# A nanobody against a helix-turn-helix protein

The target is a helix-turn-helix protein from Alphaproteobacteria.

Target sequence: MTPDQVLSIREALDLTQAELASVMGYGKAVRVSELERGARKPSPAAERLLKAYAAGYRPDDWPKVVSKKGADNG

Starting nanobody, numbered sequentially along the chain: QVQLQESGGGLVQAGSSLRLACAATGSTSGIGRMGWYRQAPGKQRGMVAIIGSKGRALYADSVKGRFTISRDNAKNTVYLQMNSLKPEDTATYYCHAVERLRGAGLLLLIDYWGQGTQVTVSS

All structures and binding outcomes here are computed predictions, and none has been measured.

## CDR2 and CDR1 at the target's N-terminal helix

In the I51M design, predicted binding is weaker than in the parent, here the starting nanobody. Ile51 in CDR2 only grazes the target's Ala12, and methionine does the same, so the contacts do not explain the loss.

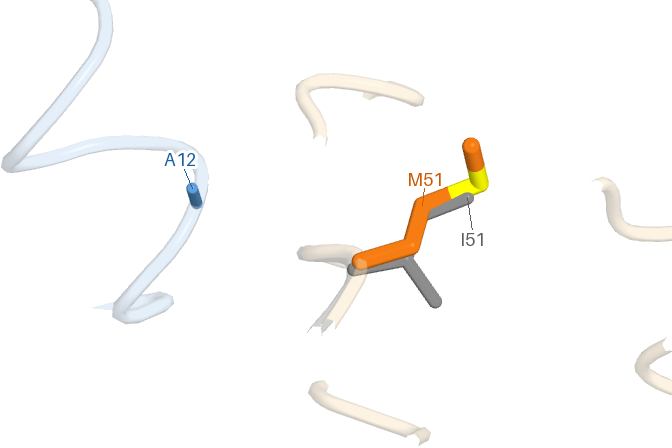
I51M near target Ala12, with the old side chain in gray, the new one in orange and the target in blue. Each close-up shows one of several predicted models, with close polar atoms joined by dashes; the description keeps to bonds found in a majority of the models.

L58F is expected to weaken the complex. Leu58 in CDR2 rests against the target's Ile9, Ala12 and Ala54, and phenylalanine gives up Ala12. Some contacts form elsewhere, but binder Arg33 loses its hydrogen bond to the backbone of target Leu13. The flat ring probably fits this hydrophobic patch less well than leucine.

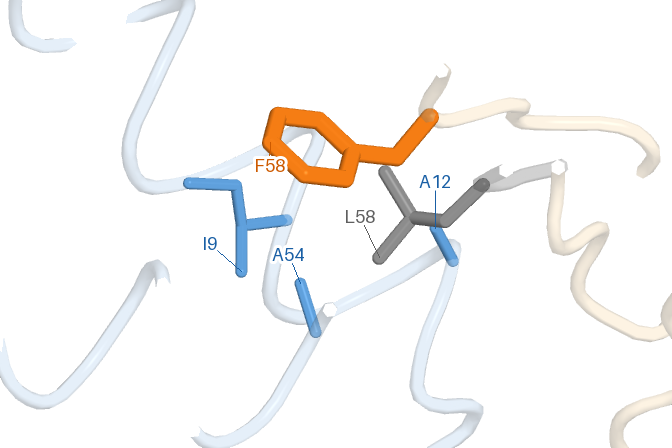
L58F with target Ile9, Ala12 and Ala54.

G32F counts as a heavy loss for predicted binding. Gly32 in CDR1 lies just within reach of the target's Asp14, and with phenylalanine there the model finds no reliable binding mode. There may be too little room for the ring.

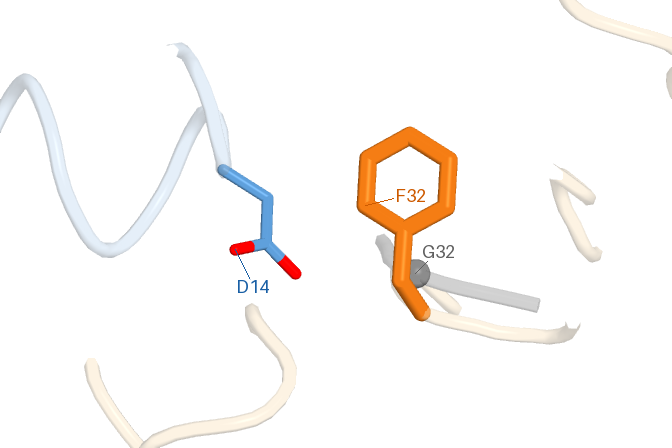
G32F beside target Asp14.

The prediction is that I50L weakens binding. Ile50 in CDR2 packs against the target's Ala12 and Leu13, whereas leucine only brushes them. The binder shifts, gaining CDR3 contacts with target Val66 but losing Arg33's hydrogen bond to target Leu13. The two side chains are isomers, so the position of the branch probably matters.

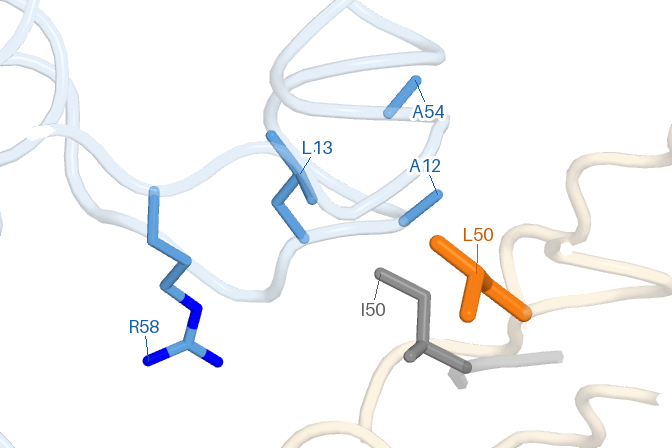
I50L with target Ala12, Leu13, Ala54 and Arg58.

## The CDR3 loop

The modelled complex with L109Q is about as tight as the parent's, and the edit is not kept. Leucine and glutamine both lie against the target's Pro63, which suggests that this CDR3 position does not need a hydrophobic side chain.

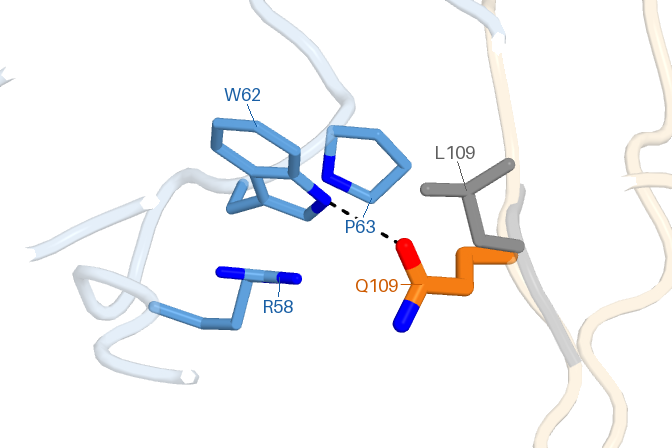
L109Q with target Arg58, Trp62 and Pro63.

With D111N, predicted association improves, and this design becomes the parent. Neither aspartate nor asparagine at this CDR3 position makes a lasting contact with the target. Removing a negative charge might alter the loop or the long-range electrostatics, but the contacts offer no explanation.

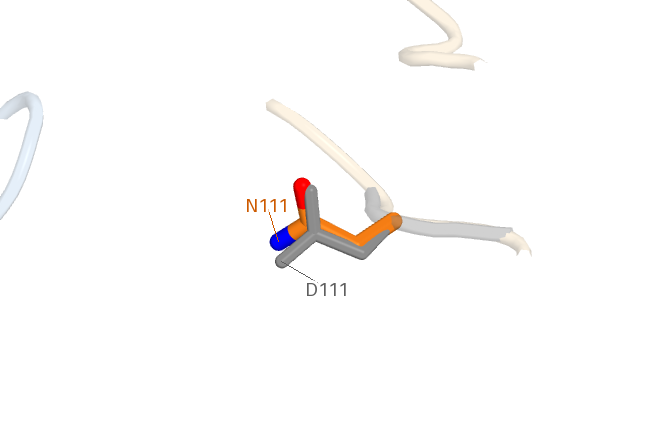
D111N, with no target residue close enough to draw.

## CDR2 and CDR1 around the target's Ala12 and Asp14

In the L58I design, computed binding is weaker than in the parent. Isoleucine keeps the target's Ala12 and Ala54 but loses Ile9. Like phenylalanine, it covers only part of the patch that leucine spans, so hydrophobicity alone appears insufficient.

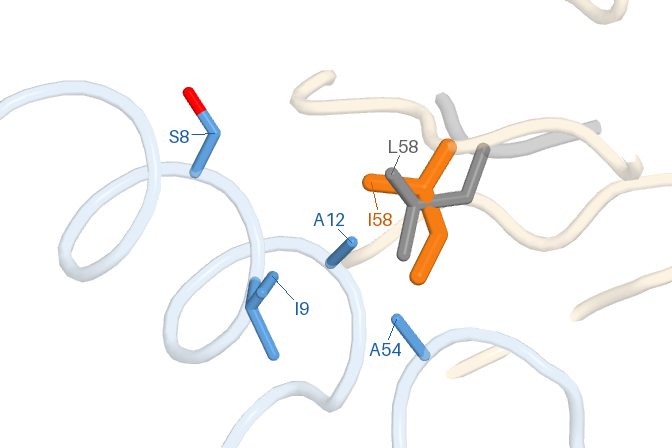
L58I with target Ser8, Ile9, Ala12 and Ala54.

G52S is expected to weaken the complex severely. Gly52 in CDR2 sits close to the target's Glu11, Ala12 and Asp14, and the serine design yields no dependable pose. Even a small side chain may prevent the loop from approaching the helix so closely.

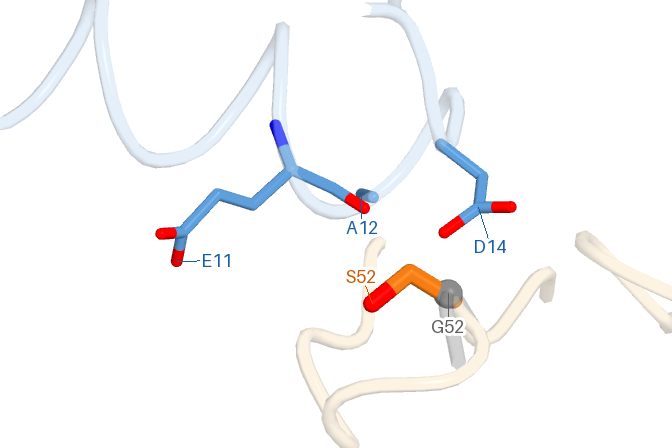
G52S laid onto the parent's pose, with target Glu11, Ala12 and Asp14.

L58Q ranks as a major loss for predicted binding, and the model cannot place this binder with confidence. Glutamine would put a polar amide against the target's Ile9, Ala12 and Ala54, which offer it no side-chain hydrogen bonds. The three edits at position 58 together suggest that both leucine's shape and its nonpolar character count.

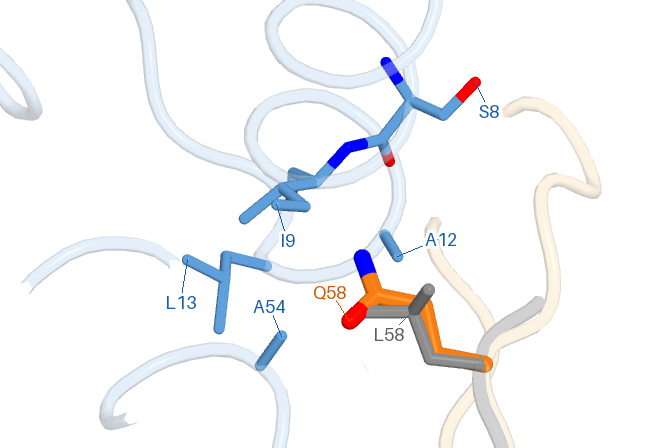
L58Q laid onto the parent's pose, with target Ile9, Ala12, Leu13 and Ala54.

The model suggests that G32H weakens binding. Histidine packs against the target's Asp14, which glycine barely reaches. The backbone of binder Arg33 also gains a hydrogen bond to Asp14, and binder Leu107 meets target Pro63. These added contacts may be outweighed by crowding or by the loss of a backbone shape that glycine permits.

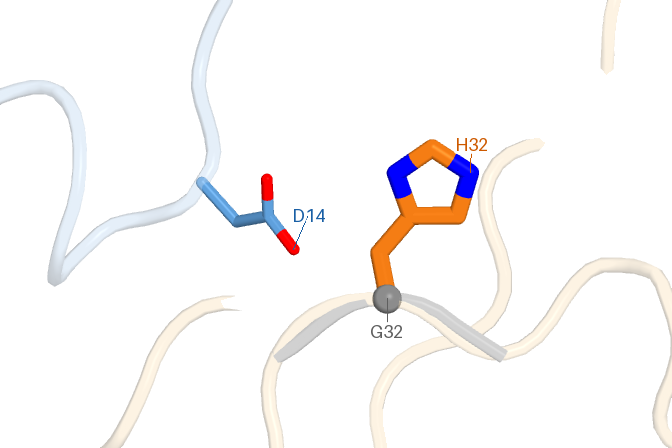
G32H beside target Asp14.

The complex with S53R is predicted to be tighter than the parent's, and the edit is carried forward with D111N. Ser53 in CDR2 hydrogen-bonds to the target's Asp14 through both backbone and side chain. Arginine keeps the backbone bond, packs against Asp14 and forms a salt bridge with it, while binder Lys54 settles against target Glu11. A long, positive side chain appears well matched to this acidic site.

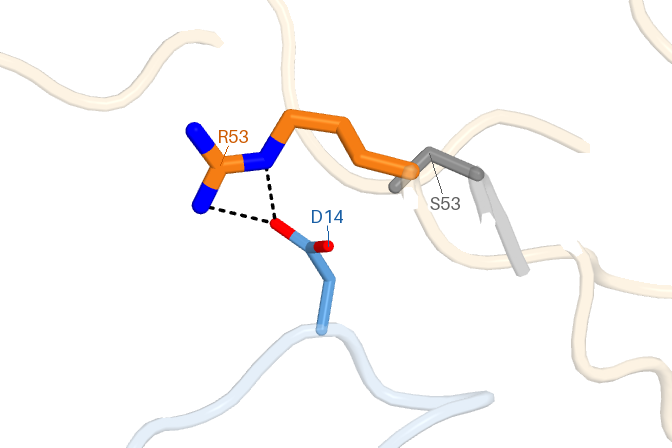
S53R with target Asp14.

With R56L, modelled association deteriorates sharply. Arg56 in CDR2 lies along the target's Ser8, Glu11 and Ala12, with a hydrogen bond to Ser8 and a salt bridge to Glu11. Leucine can make neither bond and instead meets target Asp4 and Leu7 as the binder shifts. A new salt bridge from binder Arg33 to target Asp14 apparently cannot compensate.

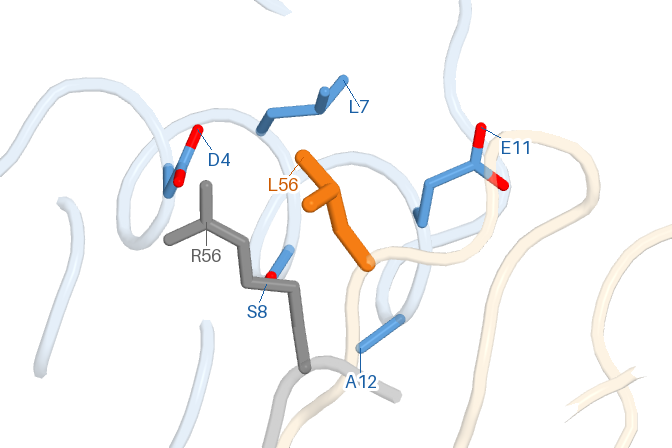
R56L with target Asp4, Leu7, Ser8, Glu11 and Ala12.

## CDR3 and the Asp14 site

In the L109A design, predicted binding is weaker than in the parent. In this parent, Leu109 forms a backbone-to-backbone hydrogen bond with the target's Val66. Alanine keeps it and adds another to target Lys64, but binder Arg53 stops packing against target Asp14. Since glutamine was tolerated in an earlier parent, side-chain size may matter more here than polarity.

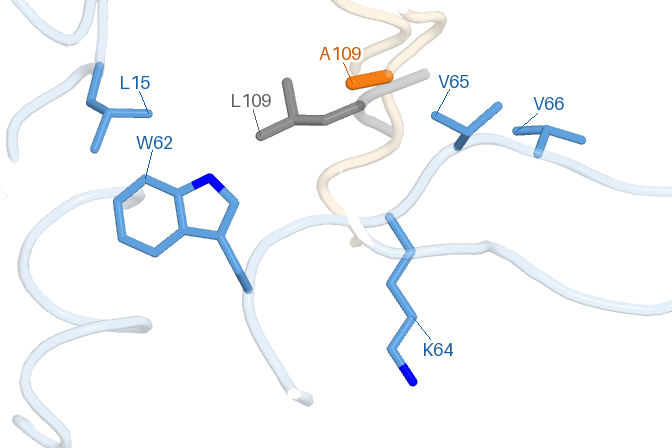
L109A with target Trp62, Lys64, Val65 and Val66.

G32E is expected to weaken the complex greatly. Binder Arg33 and Leu107 gain the same contacts as with histidine, but glutamate presses a negative charge against the target's Asp14. All three replacements for Gly32 fare worse, suggesting that a side chain is costly here, and repulsion probably adds to the cost in this case.

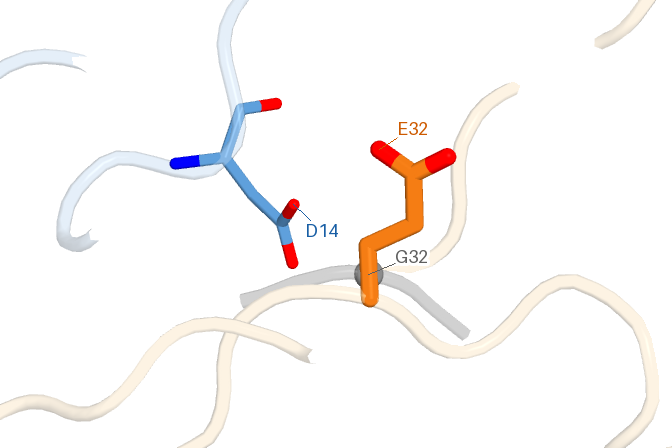
G32E beside target Asp14.

R53N counts as a loss for predicted binding. Asparagine only skims the target's Asp14, giving up the salt bridge, the packing and the backbone hydrogen bond. Binder Lys54 also stops packing against target Glu11. Serine and asparagine both trail arginine, which supports a role for its reach and charge.

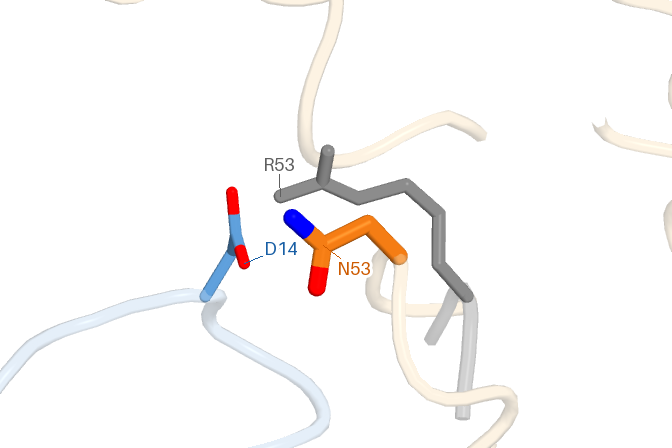
R53N with target Asp14.

## CDR3, CDR1 and the target's C-terminal stretch

The prediction is that L108G leaves binding about unchanged, so the parent stays. Leu108 in CDR3 makes only glancing contact with the target's Val66, and glycine makes no steady contact. The pose shifts, with binder Arg33, Tyr37 and His96 reaching target Gly74 while binder Leu107 leaves target Glu19. The leucine side chain seems dispensable.

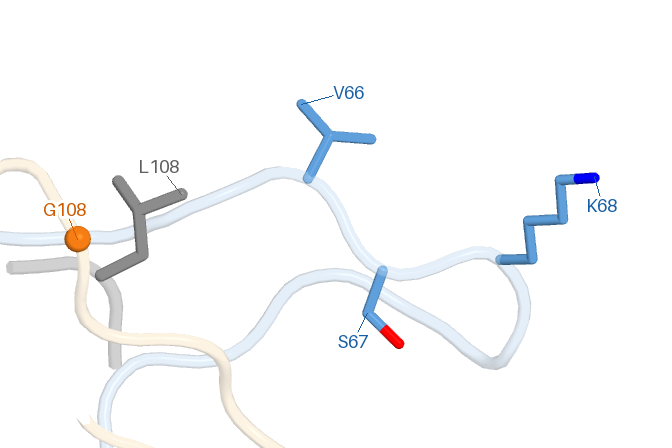
L108G with target Val66, Ser67 and Lys68.

The complex with G105P is predicted to be tighter than the parent's, and this design becomes the parent. Neither glycine nor proline at this CDR3 position holds a contact with the target. Nearby, however, binder Leu107 now packs against target Pro63, and binder Leu109 forms a backbone hydrogen bond with target Val65. Proline restricts the backbone and may hold the loop in a shape suited to these contacts.

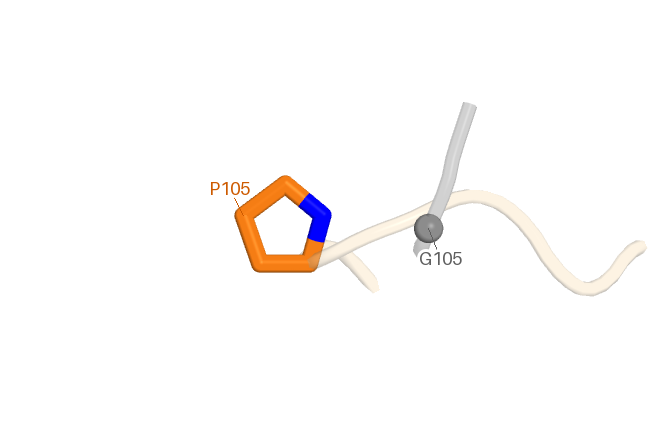
G105P, with no target residue close enough to draw.

With R33S, computed association falls off steeply. Arg33 in CDR1 packs against the target's Leu13 and hydrogen-bonds to the backbones of Leu13 and Gly74, despite lying near the target's positive Arg58. Serine still touches Leu13 but trades those bonds for one to the backbone of target Ala12, and binder Leu109 loses its bond to target Val65. Arginine's reach seems worth more than relief from the like charge.

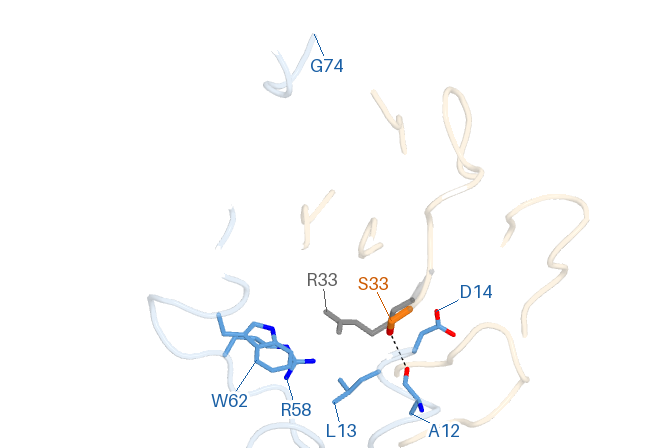
R33S with target Ala12, Leu13, Arg58 and Gly74.

## What this target wants from a binder

The best design is S53R+G105P+D111N, which is predicted to bind far better than the starting nanobody and has a confidently modelled interface.

Final sequence: QVQLQESGGGLVQAGSSLRLACAATGSTSGIGRMGWYRQAPGKQRGMVAIIGRKGRALYADSVKGRFTISRDNAKNTVYLQMNSLKPEDTATYYCHAVERLRGAPLLLLINYWGQGTQVTVSS

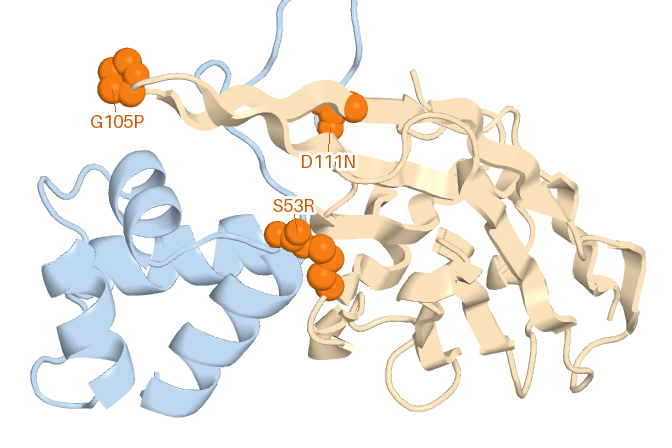
The final complex, with the target in pale blue, the binder in pale orange and the S53R, G105P and D111N side chains as orange spheres.

The predictions favor long, positive side chains facing the target's acidic residues: binder Arg53 at Asp14 and binder Arg56 at Glu11. Binder Lys54 and Arg100 add salt bridges, though neither was edited. Arginine is also favored at binder position 33, where it reaches the target's backbone.

The target's hydrophobic patch of Ile9, Ala12, Leu13 and Ala54 appears selective about shape, preferring isoleucine at binder position 50 and leucine at 58. Binder positions 32 and 52 do best as glycine. In CDR3, the predictions favor Pro105 and Asn111, neither of which holds a direct contact, and a side chain larger than alanine at 109, while position 108 tolerates glycine.

The predictions argue against adding bulk at binder positions 32 and 52, placing negative charge beside target Asp14, putting a polar group on the hydrophobic patch, and shortening the arginines at binder positions 33, 53 and 56.